# Sequence changes in a minibinder against a Bacteroidota N-acetyltransferase

The target was an N-acetyltransferase from Bacteroidota.

Target sequence: MEIEITNNKQNGQFEYRTDEHLAYLAYRMRKKTMFFMHTKVPDELAGQGIASALASTALNYAKEKKYQIAVMCPFVSGYVEKHPEWHELYDDEYHEHFRKPRRP

Starting binder sequence: SEEFLKRVMDEGLERMFDEVDKGKGDEVYRRFADRVDEYGLRLSPLQEFFMFYVLAKAEEYGLSEEEVEELVRFFERLFQ

Predicted starting complex, target first:
Amino acid sequence: MEIEITNNKQNGQFEYRTDEHLAYLAYRMRKKTMFFMHTKVPDELAGQGIASALASTALNYAKEKKYQIAVMCPFVSGYVEKHPEWHELYDDEYHEHFRKPRRP
Amino acid sequence: SEEFLKRVMDEGLERMFDEVDKGKGDEVYRRFADRVDEYGLRLSPLQEFFMFYVLAKAEEYGLSEEEVEELVRFFERLFQ
């Protein structure tokens, strides 16, 4: 199975599109940081590695563009946990300075 | 409407961006931490930080409790 991911820059999302369904990873750009906001894979497409392909494509794109990343999306967070080399792309302003504990 | 909820979230995100650029991003924690806990969400630190700005924007709009609940459920669909 070939998983062709496209970057829909007008809507700010990486996509896998079939005739009947759309899976996507939504992102926002701020300066040179790509924020991975939300991943959606319809149940009909589950279990085919599509979410991982979306994450991998997006992370490689950010690396090629020399962007930093900030990870809101739970799927991408788990992906990076399993592939920790991607931590080098993290924007420290968002991943270090704002990770303080809440008040006691 | 879903379009309005997206707008509130987008505006919250933009305020977060601006506050981080200014080095002021810690100021909202105390106002919203207990409220966020009451919703029972399991948020990463960055998601929680974003949620604080979303709730601040909801407050600026004067959203009712019901409207805030809709916004929180929308947030949950995206980030849980």

All structures and effects on binding were predicted computationally rather than measured.

## 1. Mutant D34L/L46F

With D34L and L46F, computed binding went down sharply, and the starting design remained the incumbent. Binder Leu46, in helix 3, had nestled against target Ala70, Met72 and Tyr94, whereas binder Asp34 only grazed the target. Phenylalanine may have fitted that nonpolar patch poorly, although the mutant could not be placed reliably.

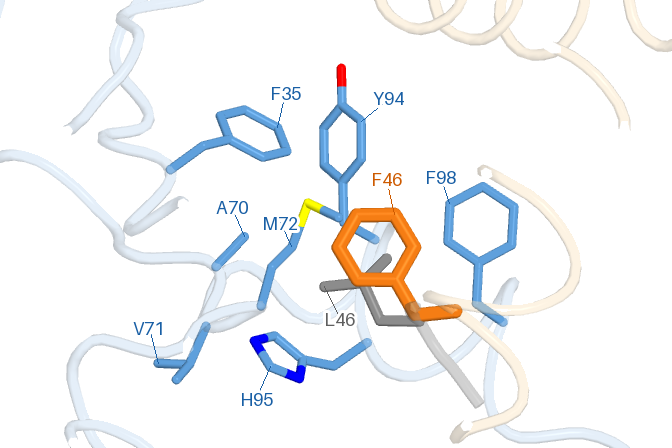
L46F near target Ala70, Met72 and Tyr94, with the old side chain gray, the new one orange and target residues blue. These views use one predicted model apiece and draw its polar contacts as dashes; only those that persist from model to model count as bonds in the text.

## 2. Mutant L13F/D21F/Q47E/F52L

Combining L13F, D21F, Q47E and F52L put the mutant far behind in the prediction, with no dependable pose. In the incumbent, Leu13 lay against target Arg28 and Met37, Asp21 formed salt bridges with target Arg30 and Lys31, and Gln47 hydrogen-bonded to the backbone of target Met72. Removing an acid beside basic residues was one plausible cost.

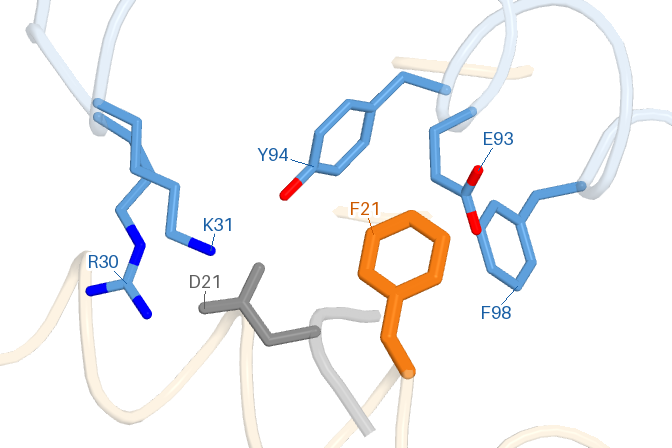
D21F, laid onto the incumbent's pose, near target Arg30 and Lys31.

## 3. Mutant E3A/F49R

Computed binding went up with E3A and F49R, and both were carried forward. Binder position 3 had no lasting target contact, and Arg49 in helix 3 rested on target Phe98 as phenylalanine had. Arginine may have complemented the nearby acidic target Glu93, but the contacts did not explain the gain.

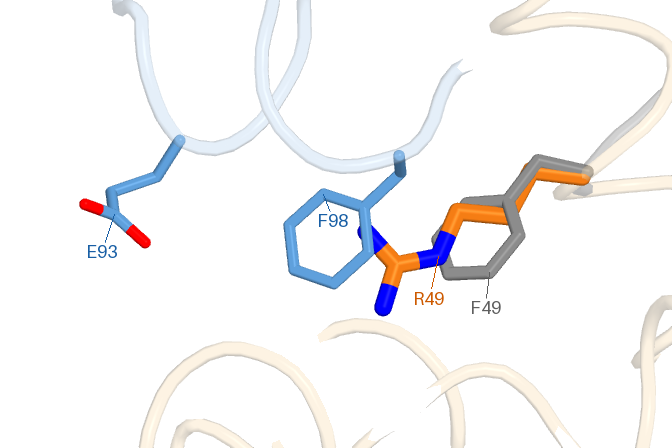
F49R beside target Glu93 and Phe98.

## 4. Mutant V20L/L43Y/L46V

The mutant carrying V20L, L43Y and L46V was expected to be a much weaker binder. Binder Leu20 still met target Tyr94, and loop position 43 stayed off the interface. Binder Val46 kept target Met72 but exchanged Ala70 and Tyr94 for Phe35, suggesting that the shorter, branched side chain filled leucine's site less well.

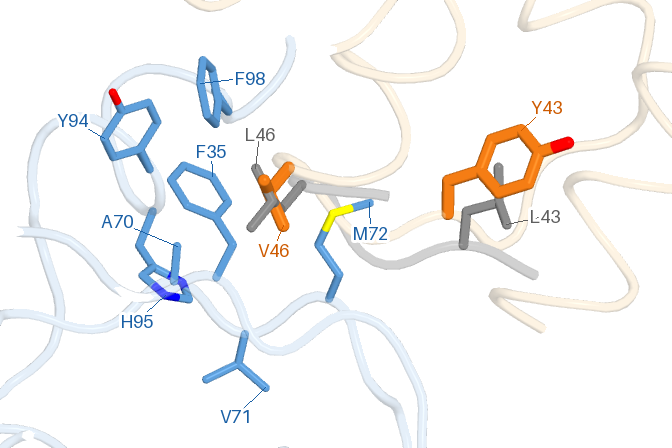
L46V and L43Y with target Phe35, Ala70, Met72 and Tyr94.

## 5. Mutant V20F/E48A/F52Y/L78V

V20F, E48A, F52Y and L78V together came out far behind in the prediction. Binder positions 20 and 78 kept their partners, but E48A removed a salt bridge to target Lys100. Binder Asp10 and Asp18 also lost their bridges to target Arg28 and Arg30, perhaps because the bulkier Phe20 disturbed the seating of helix 1.

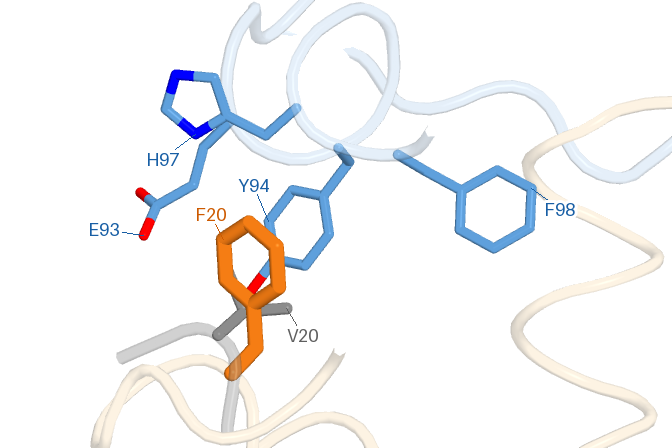
V20F near target Glu93, Tyr94 and Phe98.

## 6. Mutant F17A/D21E/E48R/L78R

F17A, D21E, E48R and L78R came out ahead in the prediction, giving a new incumbent. Binder Ala17 still touched target Arg30 but gave up target Phe35, which binder Leu13 now reached. The longer binder Glu21 retained the bridge to target Arg30, and binder Arg78 stayed against target His38.

Binder Val20 regained contact with target Glu93, while the bridges from binder positions 48 and 14 to target Lys100 and Arg28 disappeared. A smaller residue 17 may have let helix 1 settle better, though no change was isolated.

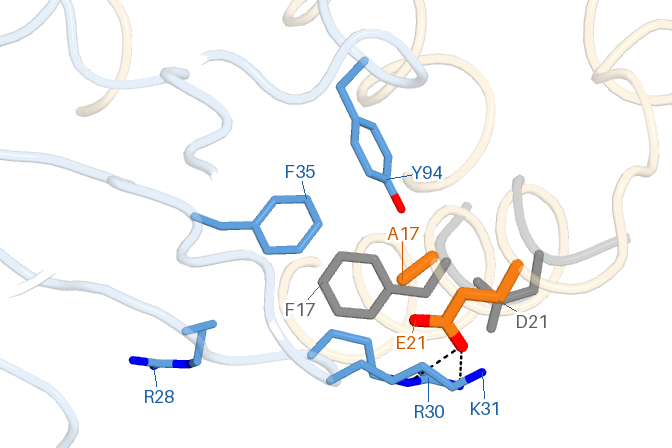
F17A and D21E near target Arg30, Lys31 and Phe35.

## 7. Mutant L13K/L46M/Q47K

Computed binding fell steeply with L13K, L46M and Q47K, and no reliable complex emerged. Binder Leu13 had covered target Arg28, Phe35 and Met37, while binder Leu46 and Gln47 had engaged target Met72. Lysine at 13 probably suited neither the nonpolar surface nor the neighbouring positive charge.

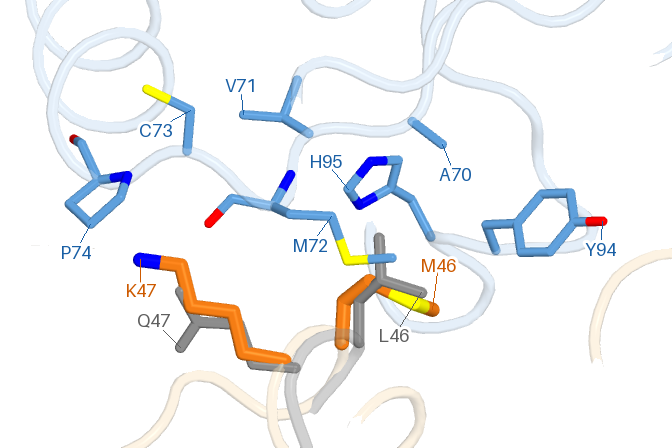
L46M and Q47K, overlaid on the incumbent's pose, near target Ala70, Met72 and Tyr94.

## 8. Mutant A17E/D18L/L46W/F50H

A much weaker binder was expected from A17E, D18L, L46W and F50H. The pose was uncertain, but D18L removed an acid that had paired with target Arg30. In binder helix 3, tryptophan may have crowded the Leu46 site, and histidine offered target Met37 and Met72 a more polar ring than Phe50.

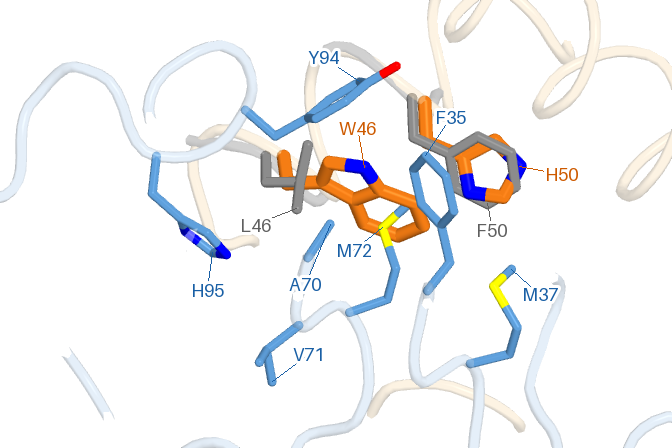
L46W and F50H, superimposed on the incumbent's pose, near target Met37, Met72 and Tyr94.

## 9. Mutant D10E/E21Q

D10E and E21Q sent computed binding down markedly. Binder Glu10 preserved the salt bridge to target Arg28, but neutral Gln21 lost the bridge to target Arg30 and only brushed Lys31. Binder Glu14 and Asp18 also lost their bridges to that arginine, pointing to the missing charge as the likelier cause.

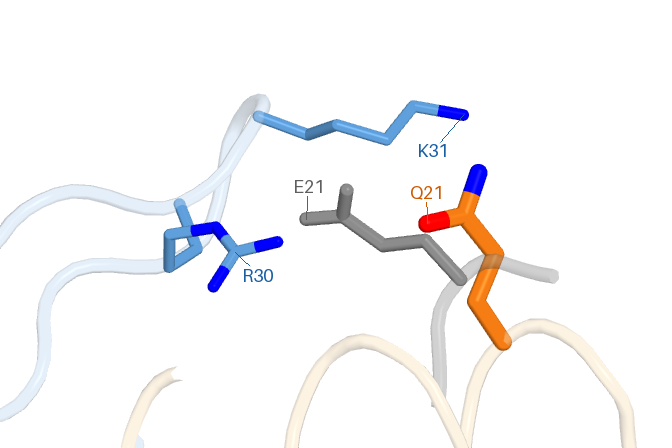
E21Q beside target Arg30 and Lys31.

## 10. Mutant D10R/E14Y/A17E/V20P

The prediction placed D10R, E14Y, A17E and V20P far behind the incumbent. Binder Glu17 gained a bridge to target Arg30, but binder positions 10, 14 and 21 lost theirs to the target's arginines. Binder Pro20 gave up valine's contact with target Tyr94 and, lacking a backbone amide hydrogen, may have distorted helix 1.

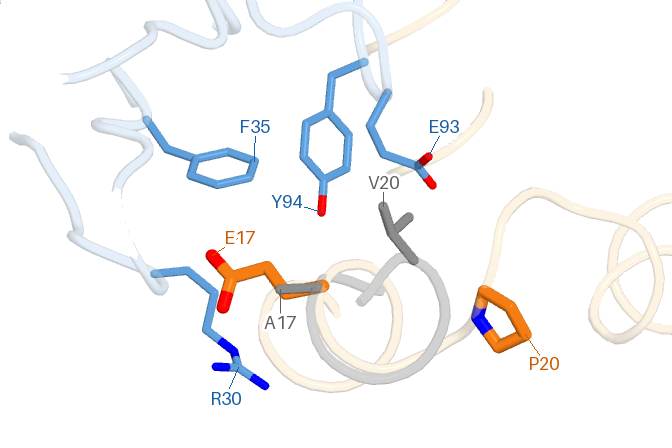
A17E and V20P near target Arg30, Glu93 and Tyr94.

## 11. Mutant G12A/Y29R/E76K

With G12A, Y29R and E76K, the mutant was expected to be a stronger binder and became the incumbent. None of these positions touched the target consistently before or after, so the contacts left the gain unexplained. Alanine favors helices more than glycine does and might have steadied helix 1.

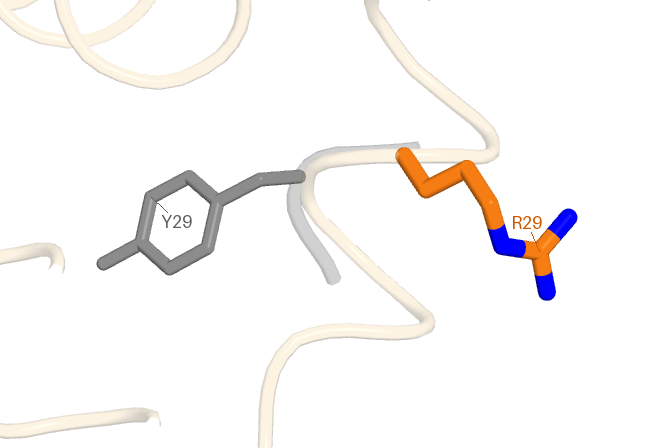
Y29R, with no target residue close enough to be drawn.

## 12. Mutant D10S/L46V/Q47G/R49F

Computed binding dropped heavily after D10S, L46V, Q47G and R49F. Binder Ser10 lost the bridge to target Arg28, while binder Gly47 and Phe49 lost hydrogen bonds to the target backbone at Met72 and Glu93. The binder shifted, its Val46 leaving target Ala70 and Tyr94, which suggested that the polar links had helped to position it.

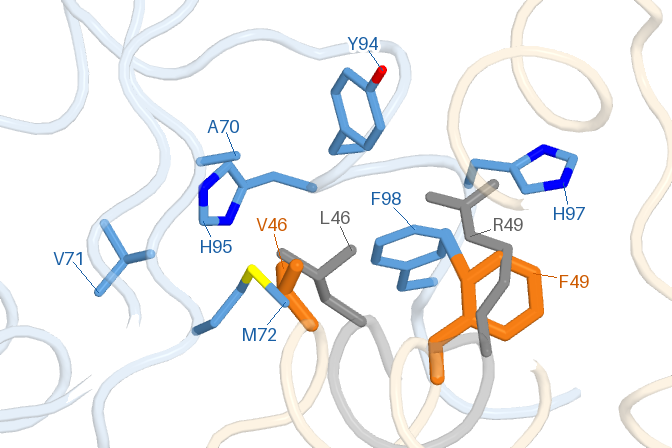
L46V and R49F near target Val71, Met72, His95 and Phe98.

## 13. Mutant M16F/A17Q/R77E

M16F, A17Q and R77E left computed binding essentially unchanged and were not retained. Binder Phe16 met target Tyr94 as methionine had, and position 77 stayed off the interface. Binder Gln17 hydrogen-bonded to target Arg30 and reached Phe35, gains possibly offset by binder Phe50 parting from target Met37.

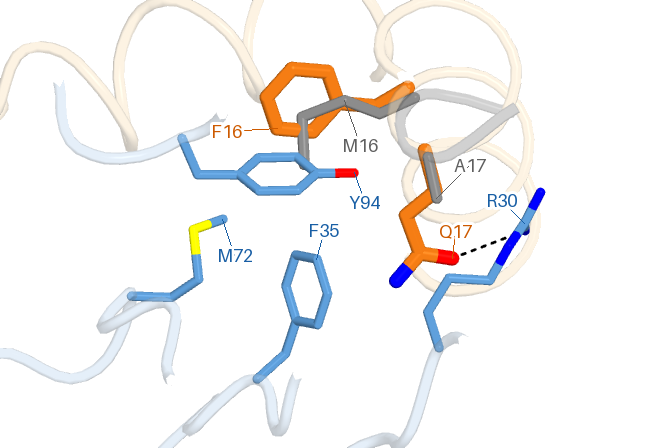
A17Q and M16F with target Arg30, Phe35 and Tyr94.

## 14. Mutant V20M/E21D/L46R/R49Y

V20M, E21D, L46R and R49Y trailed far behind in the prediction, without a trustworthy pose. L46R introduced a charge where leucine had met target Ala70, Met72 and Tyr94, and R49Y removed the arginine that bonded to the target backbone at Glu93. Either could have contributed.

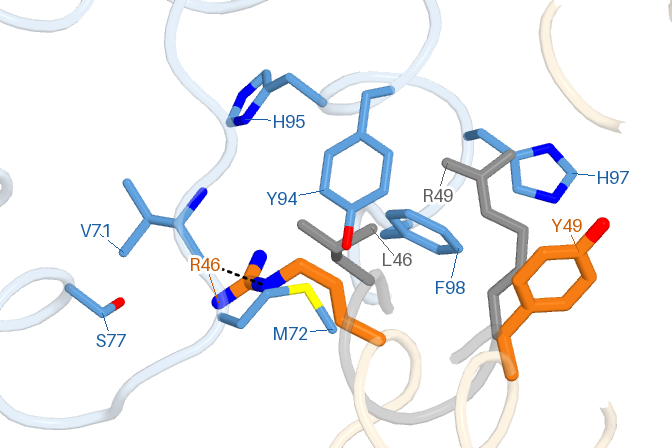
L46R and R49Y near target Met72, Tyr94 and Phe98.

## 15. Mutant D18E/R49W/F50K/F79L

D18E, R49W, F50K and F79L were expected to give a far weaker binder, whose placement remained unresolved. Binder Phe50 and Phe79, from helices 3 and 4, had both pressed against target Met37 and Met72. Aromatic rings pair well with methionine, and lysine and leucine probably replaced them poorly.

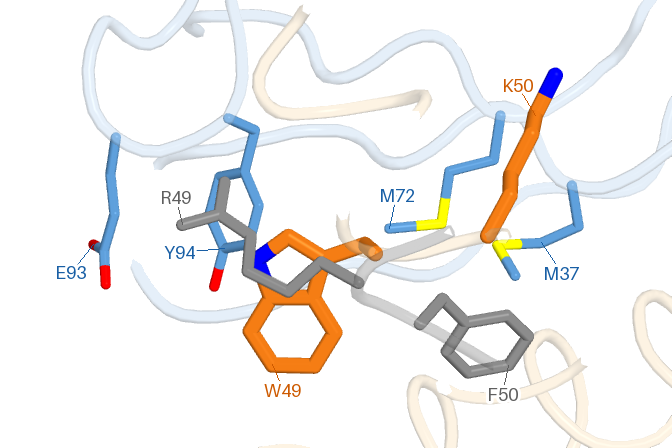
R49W and F50K near target Met37, Met72 and Glu93.

## 16. Mutant V20F/F50L

A large fall in computed binding followed V20F and F50L. Binder Phe20 kept valine's partners, but Leu50 held target Met72 without reaching Met37, and binder Arg49 lost its hydrogen bond to target Glu93. Reduced coverage at 50, extra bulk at 20, or both may have been responsible.

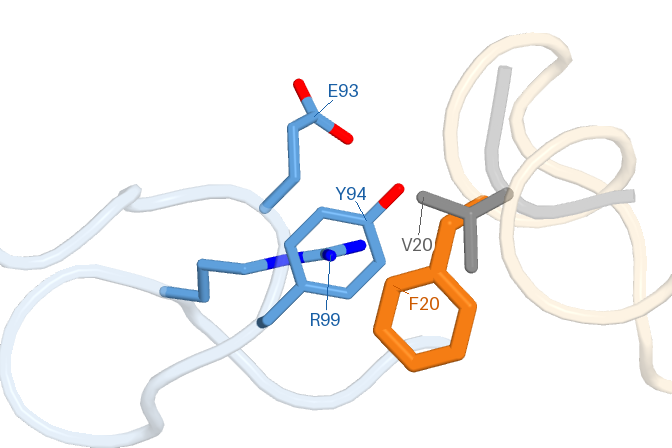
V20F beside target Glu93, Tyr94 and Arg99.

## 17. Mutant E14V/A17L/R78N

The combination of E14V, A17L and R78N came out far behind in the prediction. Binder Leu17 added contacts with target Phe35 and Tyr94, while Asn78 left target His38 for Thr39 and Lys40. The pose shifted, separating binder Met16 from target Tyr94 and breaking binder Arg49's hydrogen bond. The new contacts apparently did not repay these losses.

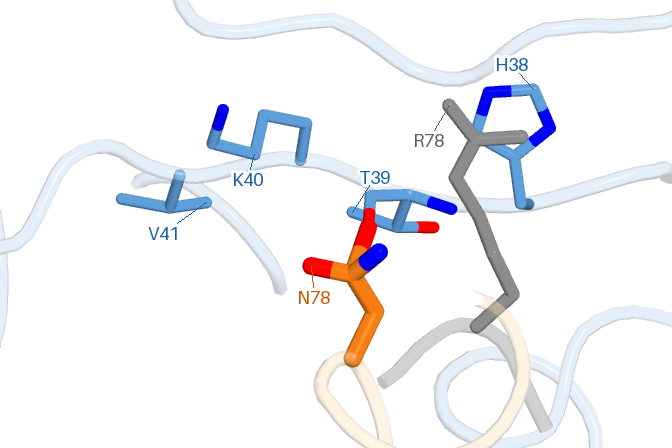
R78N near target His38, Thr39 and Lys40, with the old binder laid onto the new pose.

## 18. Mutant V20Y/E21F/L46F/F79M

With V20Y, E21F, L46F and F79M, computed binding went down greatly. The binder adopted a different pose: its Tyr20 moved to target Met72, its Phe46 reached target Pro74, and its Met79 left the interface. Binder Phe21 lay against target Arg30 without glutamate's salt bridges. The added rings may have been incompatible with the earlier arrangement.

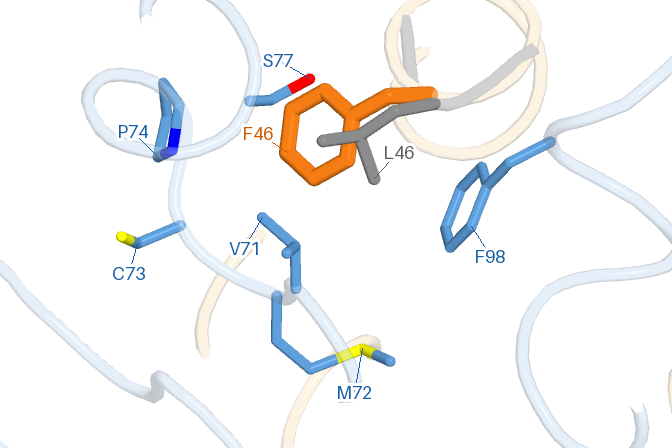
L46F near target Met72, Pro74 and Phe98, with the old binder laid onto the new pose.

## The final design and the target's preferences

Mutant 11 was the best design and came out far ahead of the start in the prediction. It carried E3A, G12A, F17A, D21E, Y29R, E48R, F49R, E76K and L78R, and its interface was modelled with confidence.

Final binder sequence: SEAFLKRVMDEALERMADEVEKGKGDEVRRRFADRVDEYGLRLSPLQRRFMFYVLAKAEEYGLSEEEVEELVRFFKRRFQ

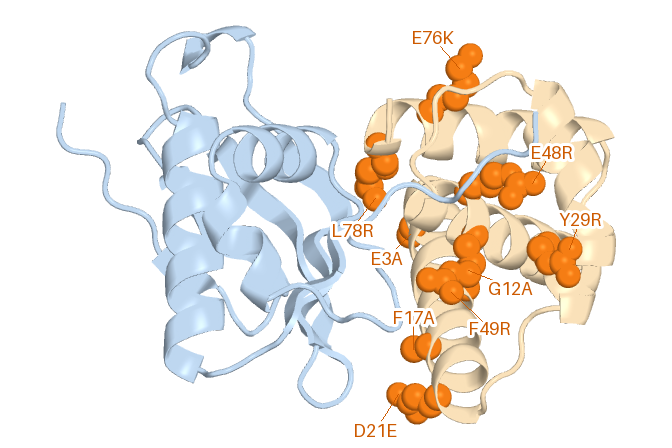
The final complex, with the target pale blue, the binder pale orange and side chains differing from the start as orange spheres.

The predictions favored a nonpolar core: binder Leu46 against target Ala70, Met72 and Tyr94, binder Phe50 and Phe79 over target Met37 and Met72, binder Leu13 on target Phe35 and Met37, and binder Met16 and Val20 beside target Tyr94. Around it, they favored acids at binder positions 10, 18 and 21, facing target Arg28, Arg30 and Lys31. Binder Gln47 and Arg49 supplied hydrogen bonds to the target backbone, and Arg78 bonded to target His38. Binder position 17 accommodated alanine or glutamine.

The predictions disfavored mutants that replaced binder Leu46, Phe50 or Val20, put charge into the core, or removed acids facing the target's basic patch. Because every mutant combined several changes, these preferences for individual positions remained inferences.